The binder covered a patch of an archaeal polymerase nucleotidyl transferase domain-containing protein, made up of the N-terminal helix and nearby loop and strand residues. The helix presented aromatic and aliphatic side chains among charged ones, while the rest of the patch was rich in carboxylates. The binder, a 68-residue miniprotein, lay against this surface with two helices.

Target sequence: MSLDYFKEEWERRINMLKNARQYLKVIKRVCVNEISAECKVILFGSVARGNYRLDSDVDVLVIVPNIKDEWDRSKISVKLHKAINAWDPFEIHVITPEEYKNWYSKFIDIWEEIT

Starting binder: QPFMSRAAGRRLYYRTQREGFLAMAPELRAELERRLASGEAAGDPAAQRRLQHDLRTVNQLIPMAQLQ

Structure prediction before any mutation:
Amino acid sequence: MSLDYFKEEWERRINMLKNARQYLKVIKRVCVNEISAECKVILFGSVARGNYRLDSDVDVLVIVPNIKDEWDRSKISVKLHKAINAWDPFEIHVITPEEYKNWYSKFIDIWEEIT
Amino acid sequence: QPFMSRAAGRRLYYRTQREGFLAMAPELRAELERRLASGEAAGDPAAQRRLQHDLRTVNQLIPMAQLQ
Repeated sequence: MSLDYFKEEWERRINMLKNARQYLKVIKRVCVNEISAECKVILFGSVARGNYRLDSDVDVLVIVPNIKDEWDRSKISVKLHKAINAWDPFEIHVITPEEYKNWYSKFIDIWEEIT
Repeated sequence: QPFMSRAAGRRLYYRTQREGFLAMAPELRAELERRLASGEAAGDPAAQRRLQHDLRTVNQLIPMAQLQ
């Protein structure tokens, strides 16, 4: 297997990890304009903490009111991935304000809201 | 558990590449350096360029695999 293959994949991934906030600003704009004016986008995990590695994800909460079911959640996730034209390394969690308050806020220590 | 989620599988894939590369990188670099120093590619410019390229690529991959 060629070392060039690893270099291309690793460079793509690291570039997205390093520049994660640029991608998340696109997610914020699309979410606010096309899904909900009340959309909030929160970066958390190792990228927010500043200690990401090659194998890290970009961990993202997308907080949207009035998610009807899992299908609706999946459609929003797909739309946001398409908006940035990227899947790996982004881990997008589409959640409600209630899920954030009752669950995620209790386990997240370092985070950054994308405005 | 009998299988991994897709996200966990992708993390394992890159972690395995990172760890595996770091384990072998010193020997691979030393072998490429030995081949360049031995003159085995002398008189074959394409082979020389390939060895130089591979050594350069190894040296670029090491800090990516060590990223903090």

All structures and effects on binding were computed, and none was measured. Each trial mutated the best design so far, called the parent, and was compared with it.

## Trial 1: Arg10Asn

Arg10Asn, in the binder's first helix, was predicted to be advantageous and was carried forward. The arginine had rested against target Asp88 in a salt bridge. Asparagine hydrogen-bonded to the same carboxylate, and binder Tyr14 gained contact with target Trp10. The shorter side chain may have let the helix settle more favorably while keeping its polar partner.

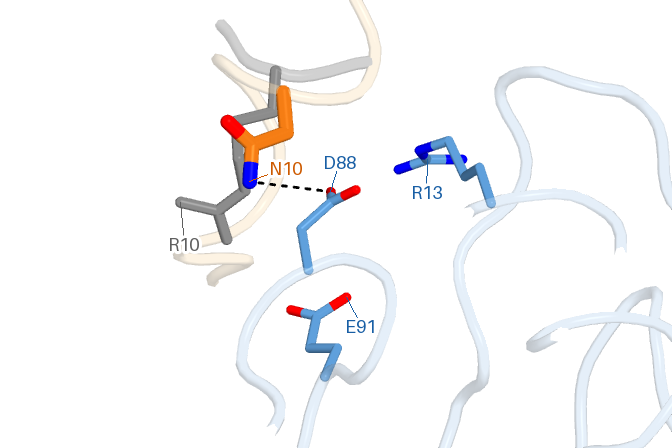
Arg10Asn, with the old side chain in gray, the new one in orange, and target Arg13, Asp88 and Glu91 in blue. The close-ups each come from a single predicted structure, whose polar contacts are dashed; the text follows the consensus of the predictions, so the two can differ.

## Trial 2: Arg18His

Arg18His, further along the first helix, was predicted to be severely damaging. Arg18 had lain against target Leu54 and formed a salt bridge with target Asp55, despite the like charge of target Arg53 nearby. The variant could not be placed reliably on the target. Histidine, shorter and mostly neutral, probably could not sustain the ion pair.

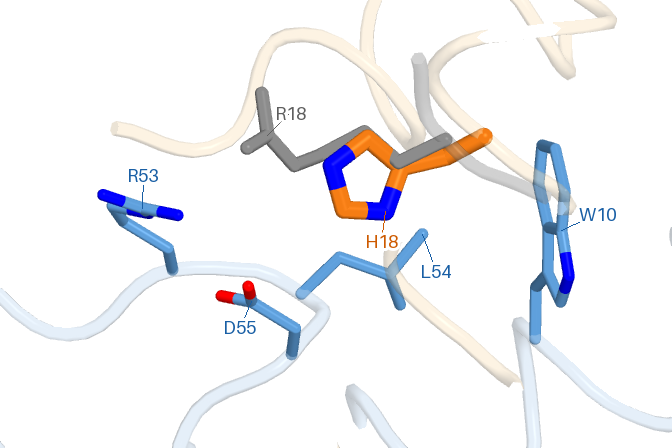
Arg18His beside target Trp10, Arg53, Leu54 and Asp55.

## Trial 3: Gln1Val

At the binder's N-terminus, Gln1Val was predicted to be tolerated, with no real gain, so the parent stayed. Neither residue touched the target consistently, which may explain why exchanging a polar side chain for a hydrophobic one mattered little.

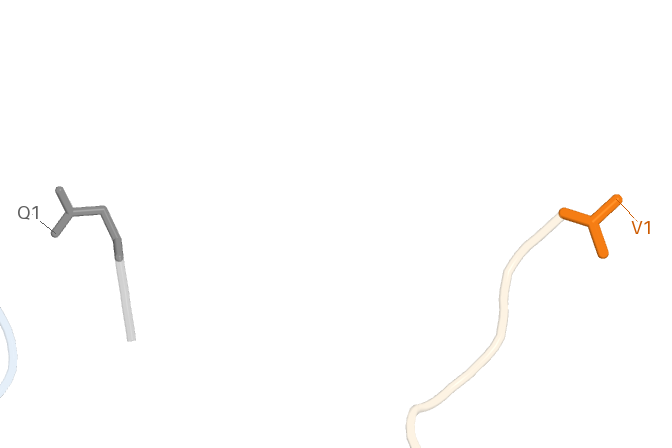
Gln1Val, with the old binder superposed on the new pose and no target residue near enough to draw.

## Trial 4: Pro2Leu

The neighboring loop mutation, Pro2Leu, was predicted to be damaging. Neither residue had a lasting target contact, but binder Arg11 lost its packing against target Asp57 and its salt bridge to target Glu91. Removing proline's backbone constraint may have disturbed the first helix indirectly.

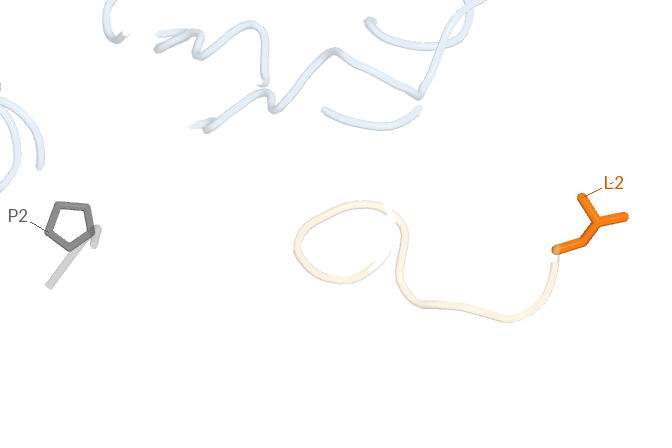
Pro2Leu, with the old binder superposed on the new pose and no target residue in range.

## Trial 5: Met24Val

Met24Val was predicted to be neutral and was not adopted. This first-helix position made no persistent target contact with either side chain, and it apparently accommodated valine despite that residue's weaker preference for helices.

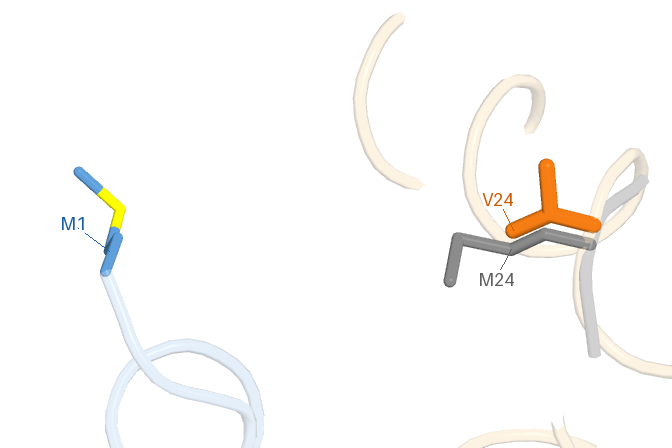
Met24Val near target Met1.

## Trial 6: Arg6Pro

Early in the first helix, Arg6Pro was predicted to be tolerated, leaving the parent in place. Neither residue engaged the target steadily, although binder Leu28 gained contact with target Leu3. Proline usually disrupts helices, but it is more easily accepted near their beginning, where backbone amides need no helical partner.

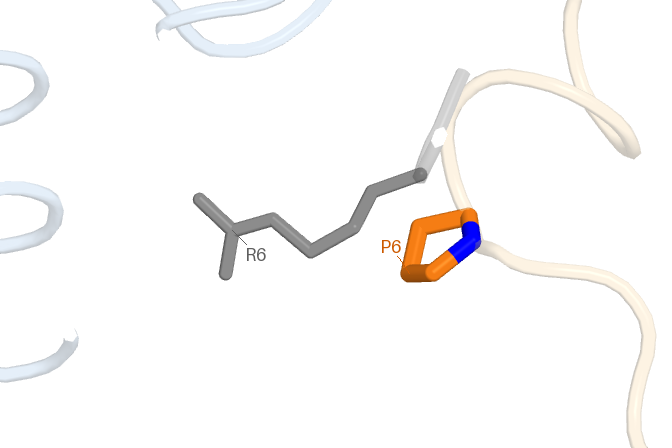
Arg6Pro, with the old binder overlaid on the new pose and no target residue close enough to show.

## Trial 7: Gln52Arg

Gln52Arg, in the second helix, was predicted to be damaging. The position had no regular partner on the target before or after, so the contacts did not explain the result.

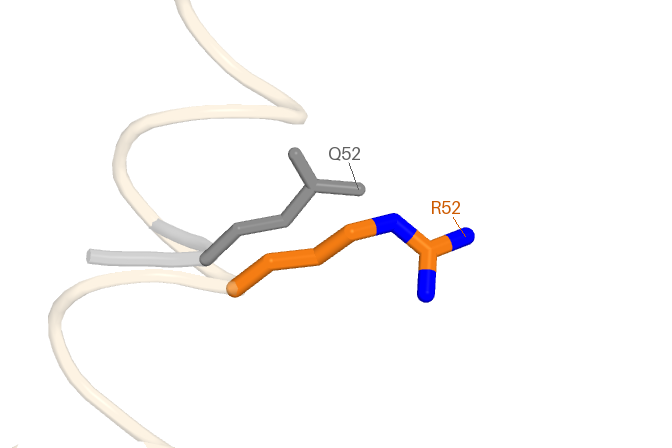
Gln52Arg, with no target residue within drawing distance.

## Trial 8: Arg18Asn

The prediction for Arg18Asn was severely damaging, and no dependable binding arrangement emerged. Asparagine can form hydrogen bonds, but it lacks the length and charge that presumably let arginine lie along target Leu54 and pair with target Asp55.

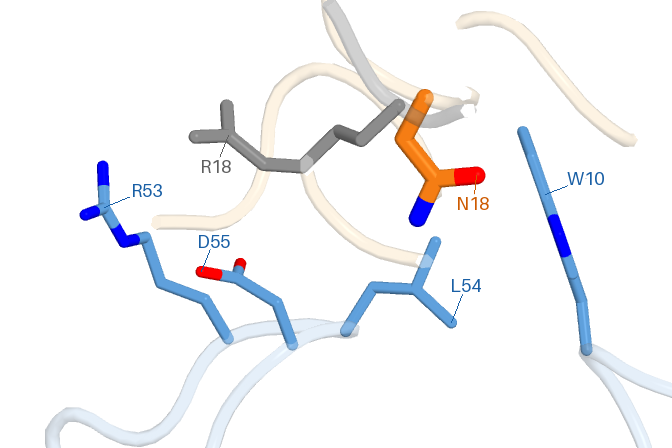
Arg18Asn, superposed on the earlier design's pose, with target Trp10, Arg53, Leu54 and Asp55.

## Trial 9: Arg18Val and Ala65Ser

Together, Arg18Val and Ala65Ser were predicted to be strongly damaging. The binder's position became uncertain. Valine could not reproduce the salt bridge to target Asp55, and serine added a hydroxyl where Ala65, in the second helix, had touched target Trp10. Earlier trials suggested that losing Arg18 would suffice, but the two effects were not separated.

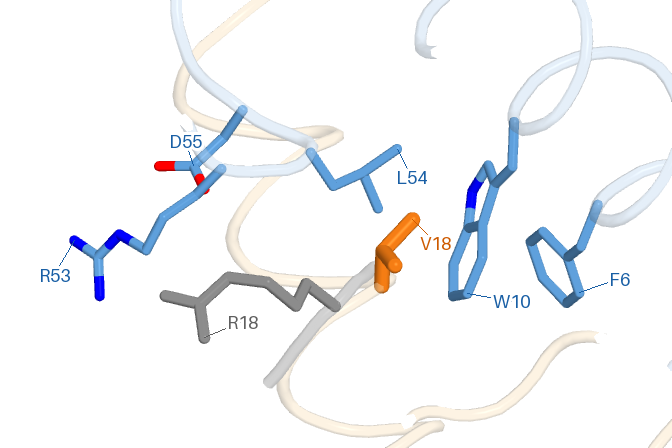
Arg18Val, superposed on the earlier design's pose, with target Phe6, Trp10, Arg53, Leu54 and Asp55.

## Trial 10: Arg15Trp

Arg15Trp was predicted to be highly damaging. From the first helix, Arg15 had leaned on target Asp55, whereas the variant gave no trustworthy complex. A bulky, neutral indole seemed a poor substitute for a flexible cation beside this carboxylate.

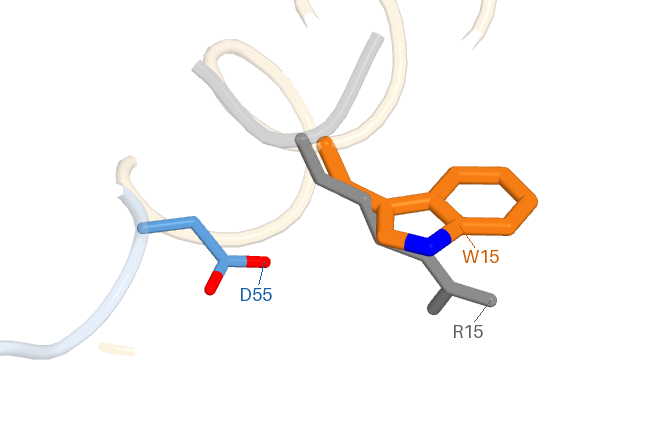
Arg15Trp beside target Asp55.

## Trial 11: Arg11Trp

One helical turn earlier, Arg11Trp was predicted to be severely damaging. Arg11 had packed against target Asp57 and formed salt bridges with it and with target Glu91. With tryptophan the binder had no well-defined placement, plausibly because an uncharged ring could not compensate the clustered acids.

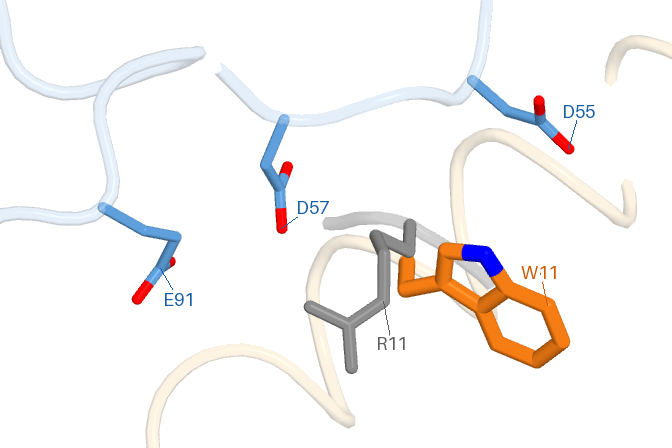
Arg11Trp with target Asp55, Asp57 and Glu91.

## Trial 12: Leu61Met

In the second helix, Leu61Met was predicted to be advantageous, and the variant became the parent. Methionine kept leucine's contacts with target Leu3, Phe6, Lys7 and Trp10. Binder Met64 gained contact with target Lys7, while binder Asp54 lost contact with target Leu3. Since position 61 kept its partners, the benefit may have come from an unbranched, flexible chain fitting the same surface better.

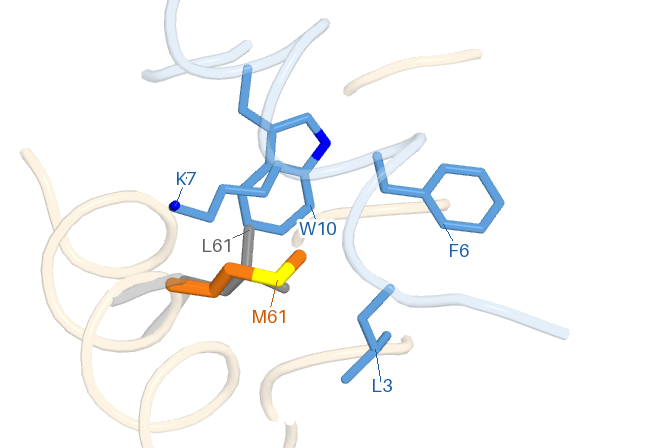
Leu61Met among target Leu3, Phe6, Lys7 and Trp10.

## Trial 13: Arg6Pro and Gln60Asp

The combination of Arg6Pro and Gln60Asp was predicted to be advantageous, and both mutations were carried forward. In the second helix, Asp60 still lay against target Lys7 but replaced glutamine's hydrogen bond to it with a salt bridge. Binder Met64 lost its contact with that lysine. Arg6 had only grazed target Trp87, and proline had no steady partner. The new ion pair was the likelier cause, since Arg6Pro had been neutral in an earlier parent, but Gln60Asp was never tested alone.

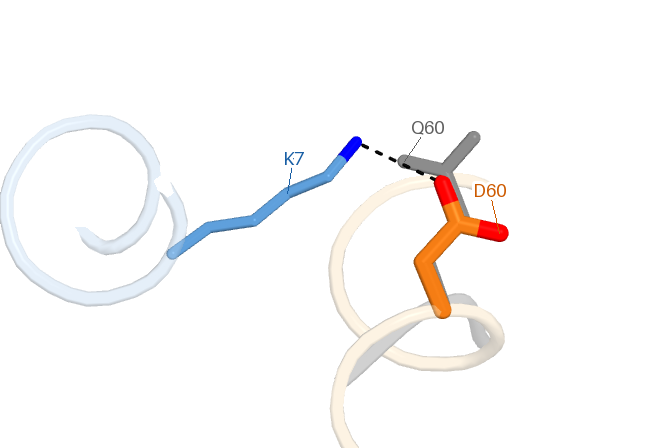
Gln60Asp beside target Lys7.

## Trial 14: Arg15Val

Arg15Val was predicted to be strongly damaging, leaving no reliable bound structure. A small hydrophobic residue thus fared as poorly as a large one opposite target Asp55. This suggested that lost reach or charge mattered, beyond any crowding by tryptophan.

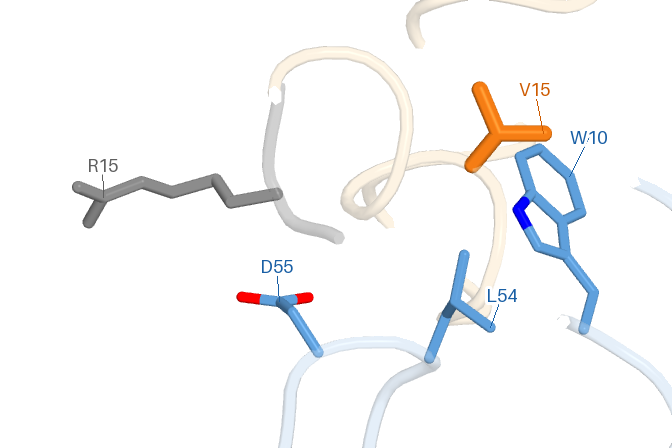
Arg15Val, overlaid on the earlier design's pose, with target Trp10, Leu54 and Asp55.

## Trial 15: Arg15Tyr and Met61Leu

Pairing Arg15Tyr with the reversion Met61Leu was predicted to be severely damaging. The complex could not be modelled with confidence. Leucine had fitted against target Leu3, Phe6, Lys7 and Trp10 in earlier parents, so suspicion fell mainly on removing the cation beside target Asp55, although this trial did not isolate it.

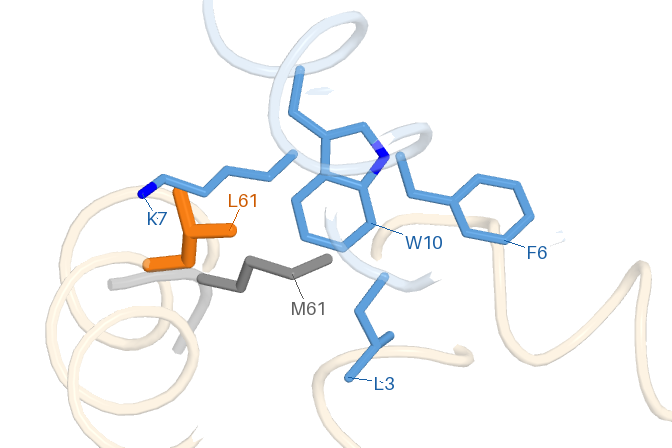
Met61Leu, overlaid on the earlier design's pose, with target Leu3, Phe6, Lys7 and Trp10.

## Trial 16: Tyr14Arg

Tyr14Arg, in the first helix, was predicted to be highly damaging. Tyrosine had packed against target Trp10, Arg13 and Asp55 and hydrogen-bonded to target Arg12. Arginine formed salt bridges with target Asp57 and Asp88, but gave up the Trp10 and Arg12 contacts and brought positive charge close to target Arg13.

Elsewhere, binder Asn10, Arg11 and Tyr13 lost their polar links to target Asp88, Glu91 and Glu9, respectively, while binder Met64 regained contact with target Lys7. The added ion pairs apparently could not repay the lost aromatic packing and the disturbance to neighboring residues.

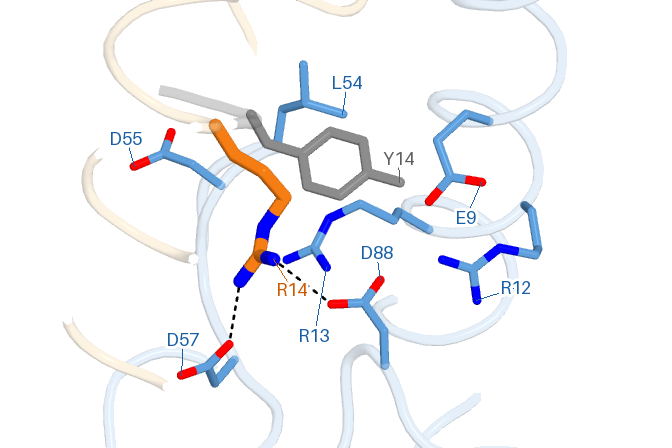
Tyr14Arg with target Glu9, Arg12, Arg13, Leu54, Asp55, Asp57 and Asp88.

## Trial 17: Arg15Lys

Arg15Lys was predicted to be tolerated, though without benefit, and the parent kept arginine. Lysine preserved the contact with target Asp55, while binder Tyr13 lost its hydrogen bond to target Glu9. Set beside tryptophan, valine and tyrosine, this implied a need for a long, positive side chain, with either an amine or a guanidinium at its tip.

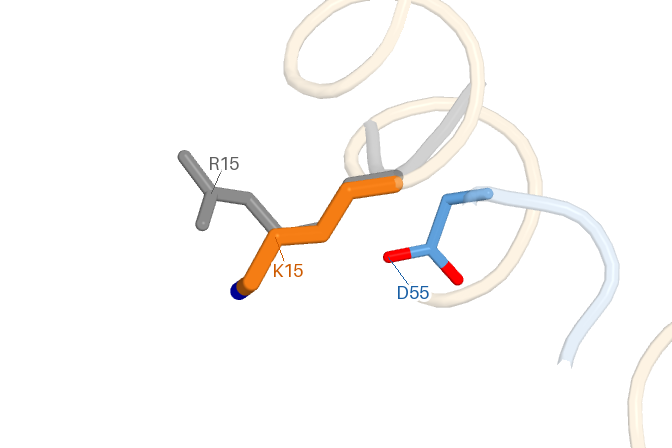
Arg15Lys beside target Asp55.

## Trial 18: Gln17Leu

A damaging effect was predicted for Gln17Leu. From the first helix, glutamine had touched target Phe6 and Trp10 and hydrogen-bonded to the latter; leucine retained only Phe6. Binder Arg11 also lost packing against target Asp57, and binder Tyr13 and Tyr14 lost hydrogen bonds to target Glu9 and Arg12, respectively. Even on an aromatic surface, a directional polar contact seemed more useful than extra hydrophobicity.

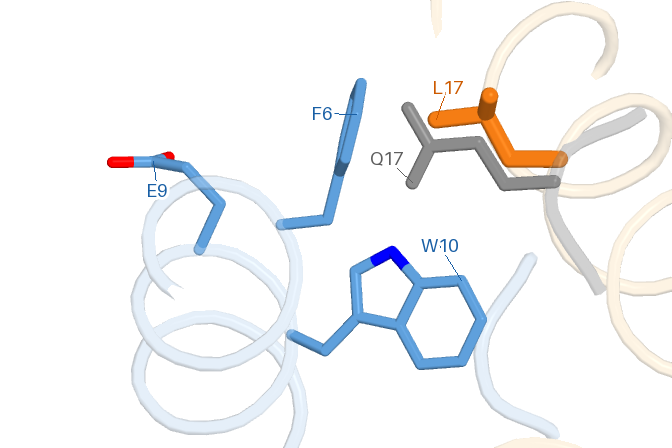
Gln17Leu with target Phe6, Glu9 and Trp10.

## Trial 19: Asn10Tyr and Gln17Val

Asn10Tyr and Gln17Val were jointly predicted to be severely damaging. Tyrosine still touched target Asp88 and valine still touched target Trp10, but neither kept its predecessor's hydrogen bond, and valine did not reach target Phe6. Binder Tyr14 gained contact with target Leu54 but lost its hydrogen bond to target Arg12, as did binder Gln68 with target Arg53. The lost polar contacts offered a plausible explanation, without singling out either mutation.

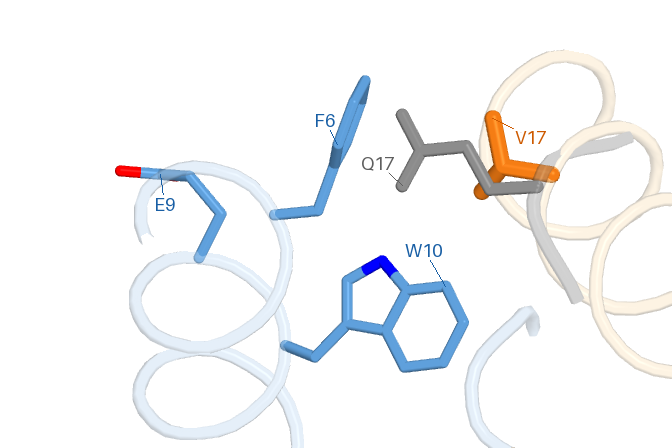
Gln17Val with target Phe6, Glu9 and Trp10.

## The resulting design

The best design came from trial 13 and carried Arg6Pro, Arg10Asn, Gln60Asp and Leu61Met. Together these were predicted to be highly advantageous relative to the start, and the interface was modelled with confidence.

Final binder: QPFMSPAAGNRLYYRTQREGFLAMAPELRAELERRLASGEAAGDPAAQRRLQHDLRTVNDMIPMAQLQ

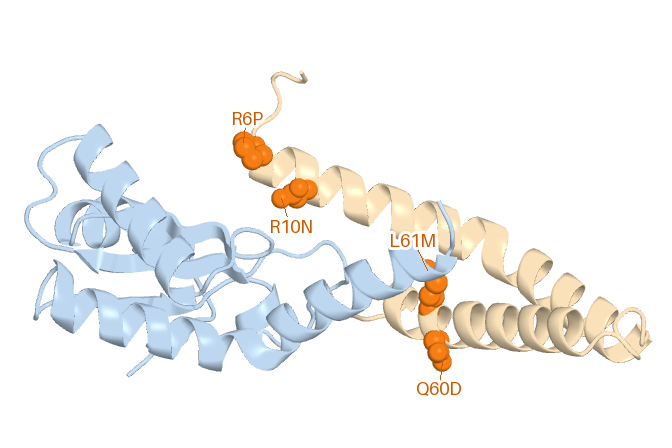
The whole final complex, with the target in pale blue, the binder in pale orange, and side chains that differ from the start as orange spheres.

## What the predictions favored

Opposite the target's acidic residues, the predictions favored long cations on the binder's first helix: Arg11 for target Asp57 and Glu91, and Arg18 plus arginine or lysine at position 15 for target Asp55. Positive charge did not suit every site. Asparagine was preferred to arginine at binder position 10, facing target Asp88, and tyrosine was preferred at position 14, against target Trp10 and Arg13.

Along the target's helix, they favored close packing with well-placed polar groups. Binder Gln17 supplied a hydrogen bond to target Trp10, and binder Met61 fitted against target Leu3, Phe6, Lys7 and Trp10. Binder Asp60, paired with target Lys7, probably helped. Binder Phe21, His53, Thr57 and Met64 also contacted this helix but were never varied.

The predictions argued against uncharged residues at binder positions 11, 15 and 18, arginine at 14, and aliphatic replacements for Gln17. Mutations outside the interface brought no predicted gain on their own, and Pro2Leu and Gln52Arg were best avoided.